The target is an RNA-binding protein from Nitrososphaeraceae, possibly a single domain of it.

Target sequence: MLCSKSIIALHQNRIDEASSNMESARMLLEELRISAKDDLYKYVAVAEQELVEAYSLKAIMNGSAIPTMEDLQVSGQSYLTGLLDCVGEVKRLVYDRMRSGKEKDVEALFALMQEIYGSVYPFAVYDNVVSGLRKKLDVARMLIEDVRAFVTEEKRRKVMISALDEFRTKLT

Starting nanobody, numbered sequentially along its chain: DVQLVESGGGLVQPGGSLRLSCAASESIFIMPEMAWYRQGPGEQRELVAVINLFGDTNYADSVKGRFTISRDNAKNMVYLLMSNLRPEDTAVYYCNRKNGGPWGQGTQVTVSS

Modelled complex:
Amino acid sequence: MLCSKSIIALHQNRIDEASSNMESARMLLEELRISAKDDLYKYVAVAEQELVEAYSLKAIMNGSAIPTMEDLQVSGQSYLTGLLDCVGEVKRLVYDRMRSGKEKDVEALFALMQEIYGSVYPFAVYDNVVSGLRKKLDVARMLIEDVRAFVTEEKRRKVMISALDEFRTKLT
Amino acid sequence: DVQLVESGGGLVQPGGSLRLSCAASESIFIMPEMAWYRQGPGEQRELVAVINLFGDTNYADSVKGRFTISRDNAKNMVYLLMSNLRPEDTAVYYCNRKNGGPWGQGTQVTVSS
């Protein structure tokens, strides 16, 4: 819940609010871990996954290293699934950066989506241990293909605009 | 396991230029923030320049305006263009992630007349 508010704030470029929400979520997660028992560990896993997604998005927005599993103190399962969920947030960031004229950022973000996918993909053989991992990988692949189509189309538009500008210059 | 191979060092005269290269064995996902460090004789290793995933840069005060860090994400390469070199720039130069890791052999840069 706080992690979801942090993701919304990051997309609206409200860094201080996002950081405060993430720190609050981290504190609540630690309290939950202290009180958690076997029947409550599923709630911890969901909270961990959301934390991974939020902190990873923050790092990506700054062009910084994605936090490690050890940095976030989360399970490997939560880390992998959280990273794949983050691919969806990165797609949104791609479109936002294109709209704001930060086109150089778009290529780097697209490469990062592919790198996340490639880094998680080898773990697909453990889908019977990490529930839903293969499904999330399938979703992430579809998101990458959506962005690939978008980037390809934008490159074709740039070629056309450049040709028109070159032609216009010759008329002056 | 990321392997980083530095190259491009050598002997130059004061005021000269060199371009250092850093080839990475692994993908951009592992190297969102890359840095050049240097270690002079009897000195501690110091941070020289940083570049993030988007190409935003930061420099140590001692090299601002003289050194330029850049990256080619498609080739997994990081570069350091050093201009107007001074004898105090003499050091072994290392490429690494901003938060460090295993260090390579580095590349020696020697500035002397």
């Amino acid at each position: 819940m706080l992690c979801s508010k942090s993701i919304i704030a990051l997309h609206q470029n409200r860094i201080d609010e996002a950081s405060s929400n993430m720190e609050s979520a981290r504190m609540l997660l630690e309290e939950l871990r202290i009180s958690a028992k076997d029947d409550l560990y599923k709630y911890v896993a969901v909270a961990e996954q959301e934390l991974v997604e939020a902190y990873s998005l923050k790092a990506i927005m700054n062009g910084s290293a994605i936090p490690t599993m050890e940095d976030l103190q989360v399970s490997g399962q939560s880390y992998l699934t959280g990273l794949l969920d983050c691919v969806g947030e990165v797609k949104r960031l791609v479109y936002d950066r294109m709209r704001s004229g930060k086109e150089k950022d778009v290529e780097a973000l697209f490469a990062l989506m592919q790198e996340i996918y490639g880094s998680v993909y080898p773990f697909a053989v453990y889908d019977n241990v990490v529930s839903g991992l293969r499904k999330k990988l399938d979703v992430a692949r579809m998101l990458i293909e959506d962005v690939r189509a978008f980037v390809t189309e934008e490159k074709r538009r740039k070629v056309m605009i450049s040709a028109l500008d070159e032609f216009r210059t010759k008329l002056t | 396991d990321v392997q980083l191979v530095e190259s491009g060092g050598g002997l130059v005269q004061p005021g000269g230029s060199l371009r250092l290269s850093c080839a990475a064995s692994e993908s951009i996902f592992i190297m969102p923030e890359m840095a050049w460090y240097r270690q002079g004789p009897g000195e501690q290793r110091e941070l020289v320049a940083v570049i993030n995933l988007f190409g935003d840069t930061n420099y140590a005060d001692s090299v601002k305006g003289r050194f330029t860090i850049s990256r080619d994400n498609a080739k997994n390469m990081v570069y350091l263009l050093m201009s107007n070199l001074r004898p105090e720039d003499t050091a072994v130069y290392y490429c690494n992630r901003k938060n460090g890791g295993p260090w390579g052999q580095g590349t020696q840069v020697t500035v002397s007349s």

All structures and binding outcomes described here are computed, not measured.

What happens on changing the binder's leucine 53 to arginine and phenylalanine 54 to tyrosine?

Prediction: The calculation strongly disfavors this variant. In the starting binder's CDR2 loop, Leu53 contacts target Gly63 and Ala108, while Phe54 lies against a patch including Ile60, Ala108 and Leu109. Added charge and polarity may suit this largely nonpolar surface poorly, but the variant cannot be placed reliably.

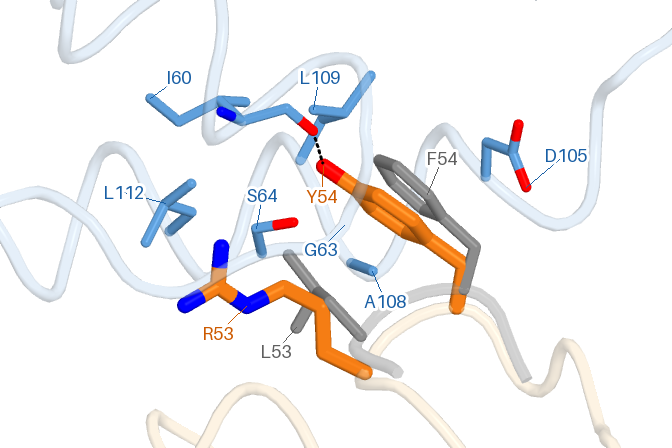
Leucine 53 to arginine and phenylalanine 54 to tyrosine, with old side chains gray, new ones orange, and target residues including Ile60 and Ala108 blue. These views use one predicted model apiece and draw its polar contacts as dashes; the discussion ignores those that don't recur across predictions.

How does the binder fare with glutamate 33 to serine and phenylalanine 54 to tyrosine?

Prediction: Predicted affinity is far lower than for the starting design. The changes alter Glu33, which touches target Ser64, and the ring beside target Ile60. With no dependable pose, neither can be singled out.

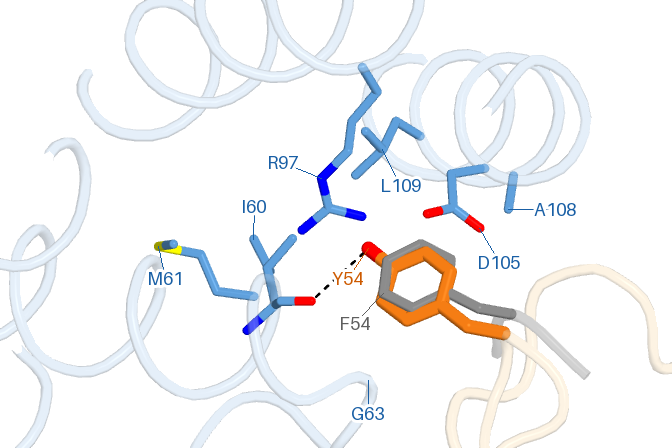
Phenylalanine 54 to tyrosine, near target Ile60, Asp105 and Leu109.

What about proline 32 to leucine with glutamate 33 to alanine?

Prediction: This variant scores below the starting design. Both original CDR1 residues rest on a target loop, Pro32 against Ser64 and Ala65, and Glu33 against Ser64. Leucine may be too bulky here, though its placement is uncertain.

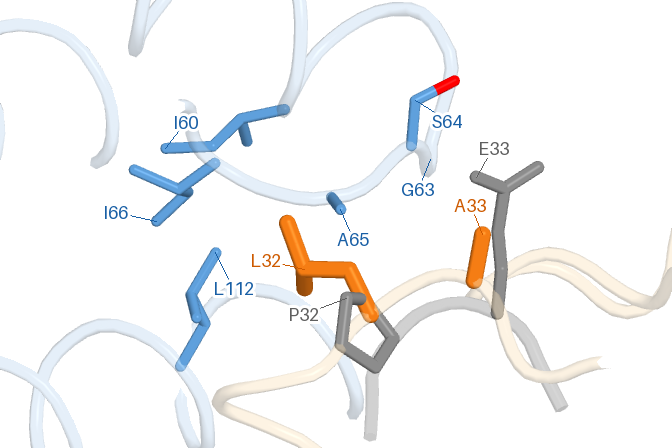
Proline 32 to leucine and glutamate 33 to alanine, near target Ser64 and Ala65.

What follows from glutamate 33 to phenylalanine and leucine 53 to valine?

Prediction: Predicted affinity decreases sharply. Leu53 makes a backbone-to-backbone hydrogen bond with target Gly63. Valine branches close to the backbone and might disturb that bond, or the new ring might crowd target Ser64. The modelled complex is too uncertain to tell.

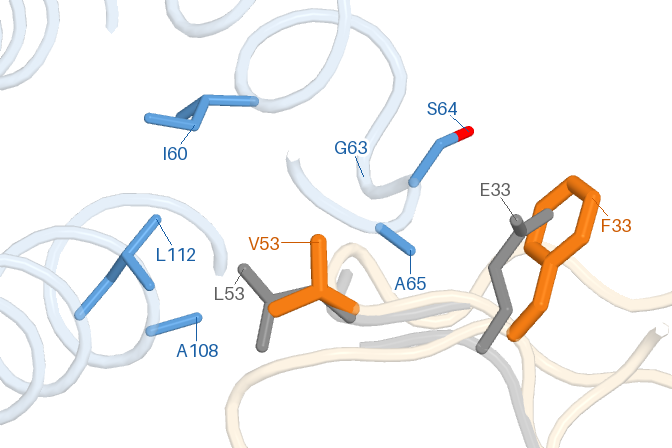
Glutamate 33 to phenylalanine and leucine 53 to valine, overlaid on the earlier pose near target Gly63 and Ser64.

How do isoleucine 28 to leucine and phenylalanine 54 to asparagine affect the design?

Prediction: The pair scores far below the starting design. Ile28 has no lasting target contact, so losing the broad nonpolar face of Phe54 is the likelier cause, although no trustworthy pose emerges.

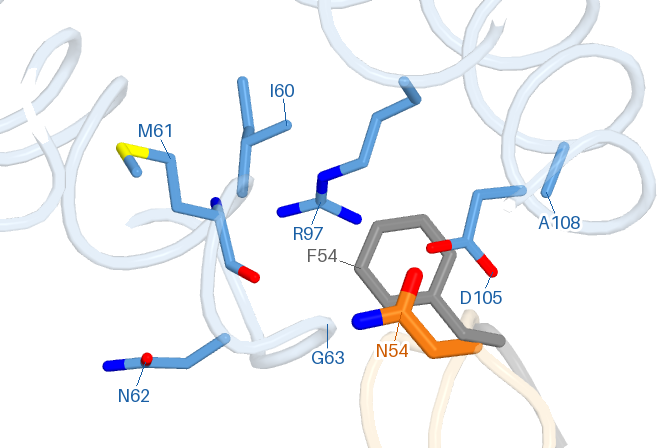
Phenylalanine 54 to asparagine, overlaid on the earlier pose near target Ile60 and Ala108.

What comes of phenylalanine 29 to leucine and leucine 53 to methionine?

Prediction: Predicted affinity increases greatly, and this variant becomes the parent sequence, the one further changes build on. Phe29 lay against target Leu112 and Glu115, whereas Leu29 meets Glu107, Ala108 and Ala111, and binder Ile30 gains Ala111, Leu112 and Glu115. Met53 still touches target Gly63 and Ala108 but lacks the backbone hydrogen bond, and binder Phe54 loses Ala108. A closer fit of CDR1 along the target helix may outweigh these losses, though neither change is tested alone.

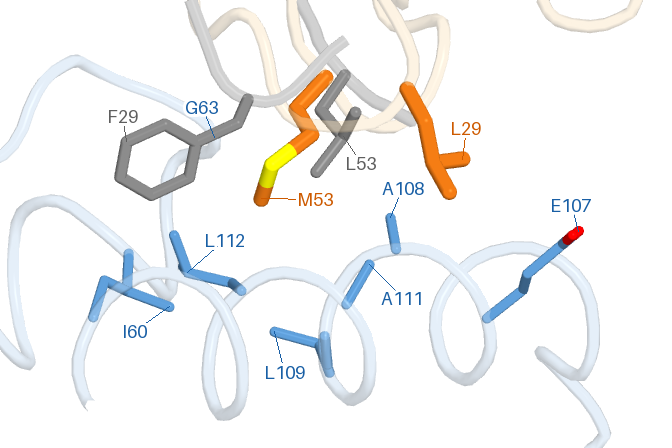
Phenylalanine 29 to leucine and leucine 53 to methionine, with the old binder overlaid on the new pose near target Gly63, Ala108 and Ala111.

How does this parent sequence respond to phenylalanine 54 to tyrosine and glycine 101 to threonine?

Prediction: Predicted affinity is lower. Tyr54 keeps most of the ring's contacts, loses target Asn62 and hydrogen-bonds to the backbone of target Ile60. Position 101, in CDR3, makes no steady contact either way. The new bond may not repay the cost of removing water from the hydroxyl.

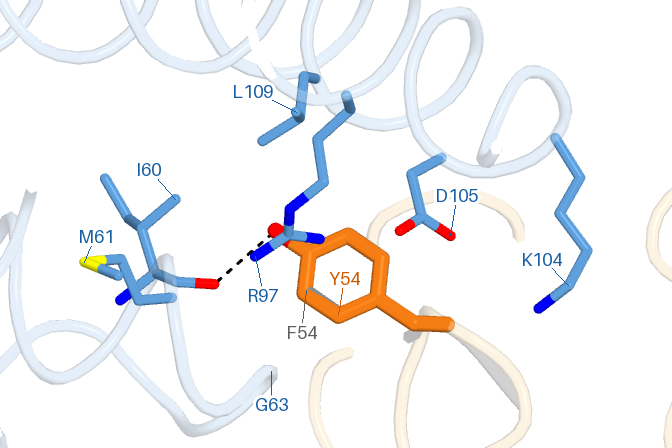
Phenylalanine 54 to tyrosine, near target Ile60, Gly63 and Asp105.

What is the effect of isoleucine 30 to leucine with proline 32 to glycine?

Prediction: The calculation favors this variant, and both changes enter the parent sequence. Of Ile30's helix contacts, Leu30 retains only target Glu115, and Gly32 merely grazes the loop that proline rested on. However, binder Glu33 now hydrogen-bonds to target Ser64, Met53 gains the backbone bond to Gly63 while leaving Ala108, and Leu29 trades Glu107 for Leu112. A small, flexible glycine may let its neighbors settle, but the two changes cannot be separated.

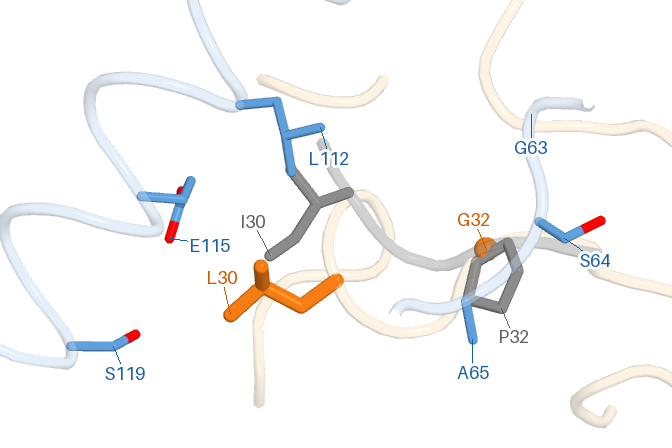
Isoleucine 30 to leucine and proline 32 to glycine, with the old binder overlaid on the new pose near target Ser64 and Glu115.

What if the changes are serine 27 to threonine and phenylalanine 54 to aspartate?

Prediction: The variant scores far below the parent sequence. Ser27 only brushes target Glu115, but Phe54 contacts target Ile60, Gly63, Asp105, Ala108 and Leu109. Aspartate would remove the ring and bring negative charge near Asp105, a plausible cause that no reliable pose confirms.

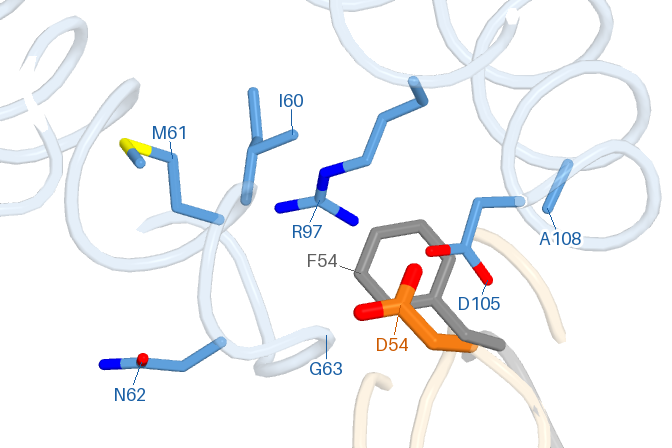
Phenylalanine 54 to aspartate, overlaid on the earlier pose near target Ile60 and Asp105.

Where do glycine 32 to threonine and phenylalanine 54 to tyrosine lead?

Prediction: Predicted affinity decreases steeply. Thr32 hydrogen-bonds to the target backbone at Ser64 and Ala65, and Tyr54 does so at Ile60. Meanwhile binder Glu33 loses its bond to Ser64, and Met53 leaves Gly63 for Ala108 and Leu109. The new hydrogen bonds seem to displace a more favorable arrangement.

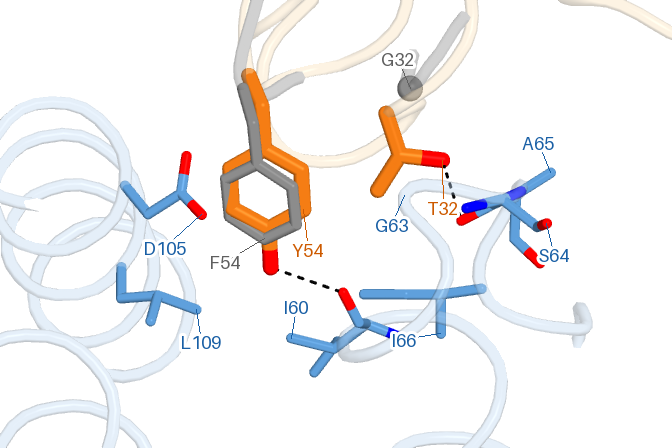
Glycine 32 to threonine and phenylalanine 54 to tyrosine, near target Ile60, Ser64 and Ala65.

How about leucine 29 to lysine with phenylalanine 54 to leucine?

Prediction: This pair is heavily disfavored by the calculation. Leu29 sits on target Ala111 and Leu112, nonpolar partners that probably suit lysine poorly, and leucine at 54 offers less surface than the ring. The new contacts remain unresolved.

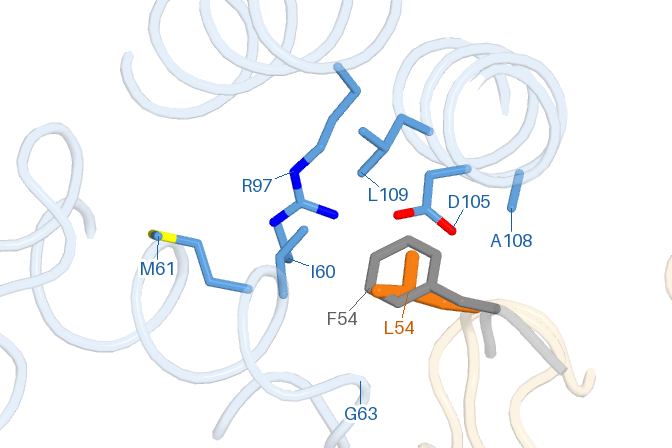
Phenylalanine 54 to leucine, near target Ile60, Ala108 and Leu109.

What results from leucine 29 to valine and glycine 32 to threonine?

Prediction: The result scores below the parent sequence. Val29 keeps target Ala111 and Leu112 and adds Glu115. Thr32 again bonds to the backbone of target Ser64 and Ala65, and binder Glu33 again loses its bond to Ser64. That loss may matter more than the extra packing gained by binder Leu30 and Met53.

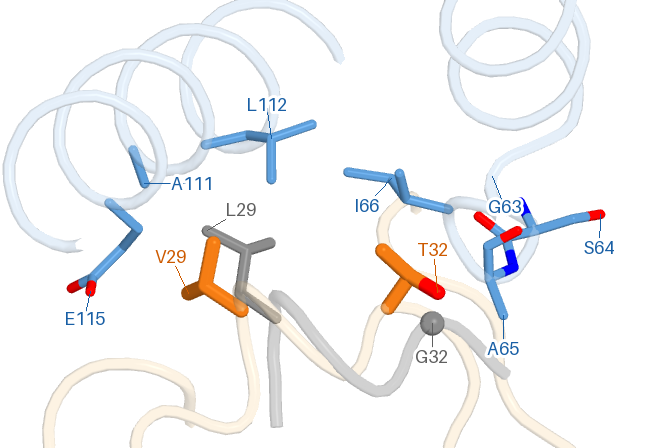
Leucine 29 to valine and glycine 32 to threonine, near target Ser64, Ala65 and Leu112.

How do glycine 32 to valine and glutamate 33 to tyrosine compare?

Prediction: Predicted affinity is much lower than for the parent sequence. Both changes add bulk beside the target loop, and the carboxylate that bonded to target Ser64 is gone. Crowding is possible, but the variant has no convincing placement.

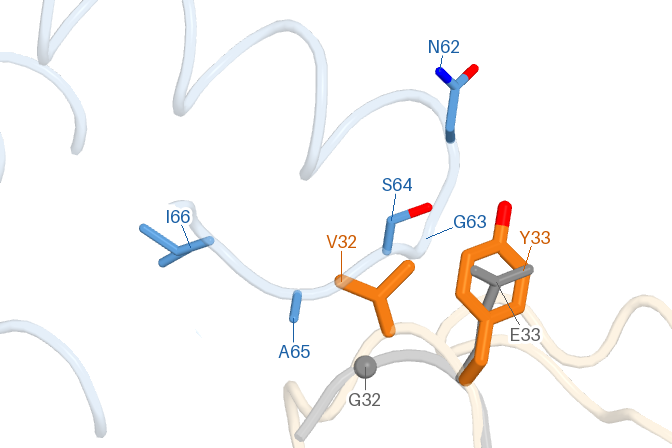
Glycine 32 to valine and glutamate 33 to tyrosine, overlaid on the earlier pose near target Ser64 and Ala65.

What happens with leucine 30 to tyrosine and phenylalanine 54 to leucine?

Prediction: The calculation strongly disfavors the combination. Tyr30 reaches target Ile66 and hydrogen-bonds to Ser119 and the backbone of Glu115 and Ile116. Yet Leu54 lacks phenylalanine's contacts with target Ile60, Lys104 and Ala108, and binder Glu33 loses its Ser64 bond. These losses appear to outweigh the gains.

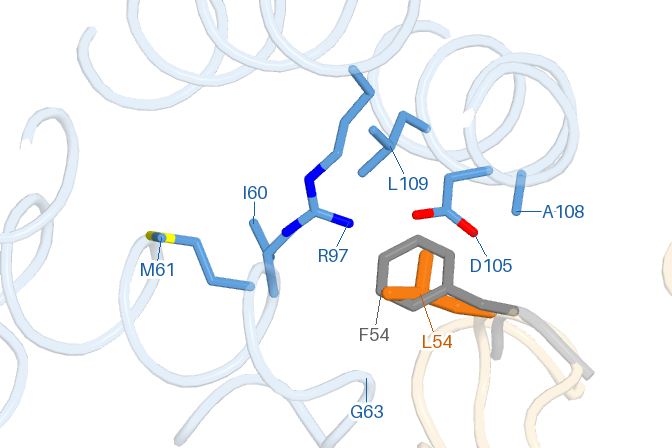
Phenylalanine 54 to leucine, near target Ile60, Gly63 and Leu109.

How does the design fare with serine 27 to asparagine and glycine 32 to aspartate?

Prediction: There is a large decrease in predicted affinity. Asn27 loses serine's faint contact with target Glu115, and Asp32 only skims Ala65. The binder shifts, taking Leu29 and Leu30 off the target helix, perhaps because a charged side chain at 32 is hard to accommodate.

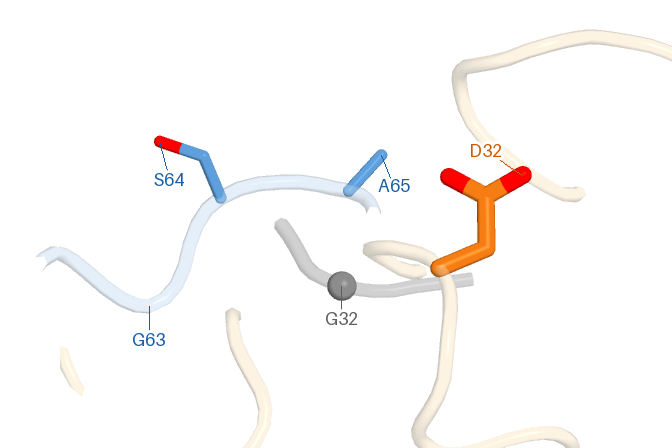
Glycine 32 to aspartate, near target Gly63, Ser64 and Ala65.

Which design comes out best overall?

It carries phenylalanine 29 to leucine, isoleucine 30 to leucine, proline 32 to glycine and leucine 53 to methionine. Its predicted affinity is far higher than the starting design's, and its interface is modelled with moderate confidence.

Final sequence: DVQLVESGGGLVQPGGSLRLSCAASESILLMGEMAWYRQGPGEQRELVAVINMFGDTNYADSVKGRFTISRDNAKNMVYLLMSNLRPEDTAVYYCNRKNGGPWGQGTQVTVSS

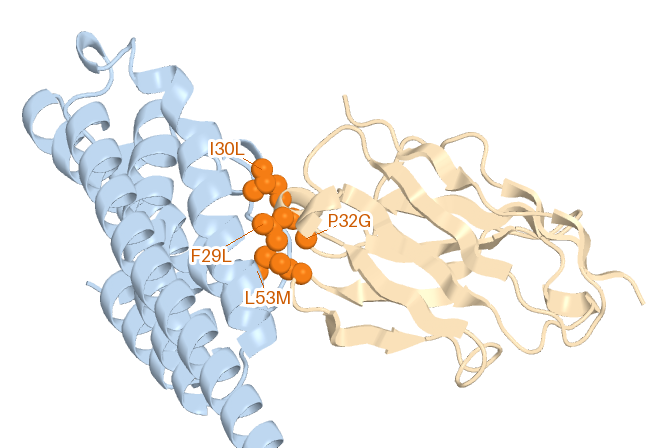
The final complex, with the target pale blue, the binder pale orange and side chains that differ from the start as orange spheres.

What does this target want from a binder?

The predictions favor an interface carried by CDR1 and CDR2, though paired changes make each position's preference an inference. They favor phenylalanine at binder position 54, against target Ile60, Ala108 and Leu109, and a flexible, nonpolar methionine at 53. Leucines at 29 and 30 suit the target helix around Ala111, Leu112 and Glu115. Along the target loop, they favor a small glycine at 32, with hydrogen bonds from binder Glu33 to Ser64, Asn52 to the Asn62 backbone, and the Met53 backbone to Gly63.

The predictions argue against replacing Phe54, even with tyrosine, putting charge at 29, 32 or 53, adding bulk at 32 or 33, and gaining new hydrogen bonds at the expense of existing ones.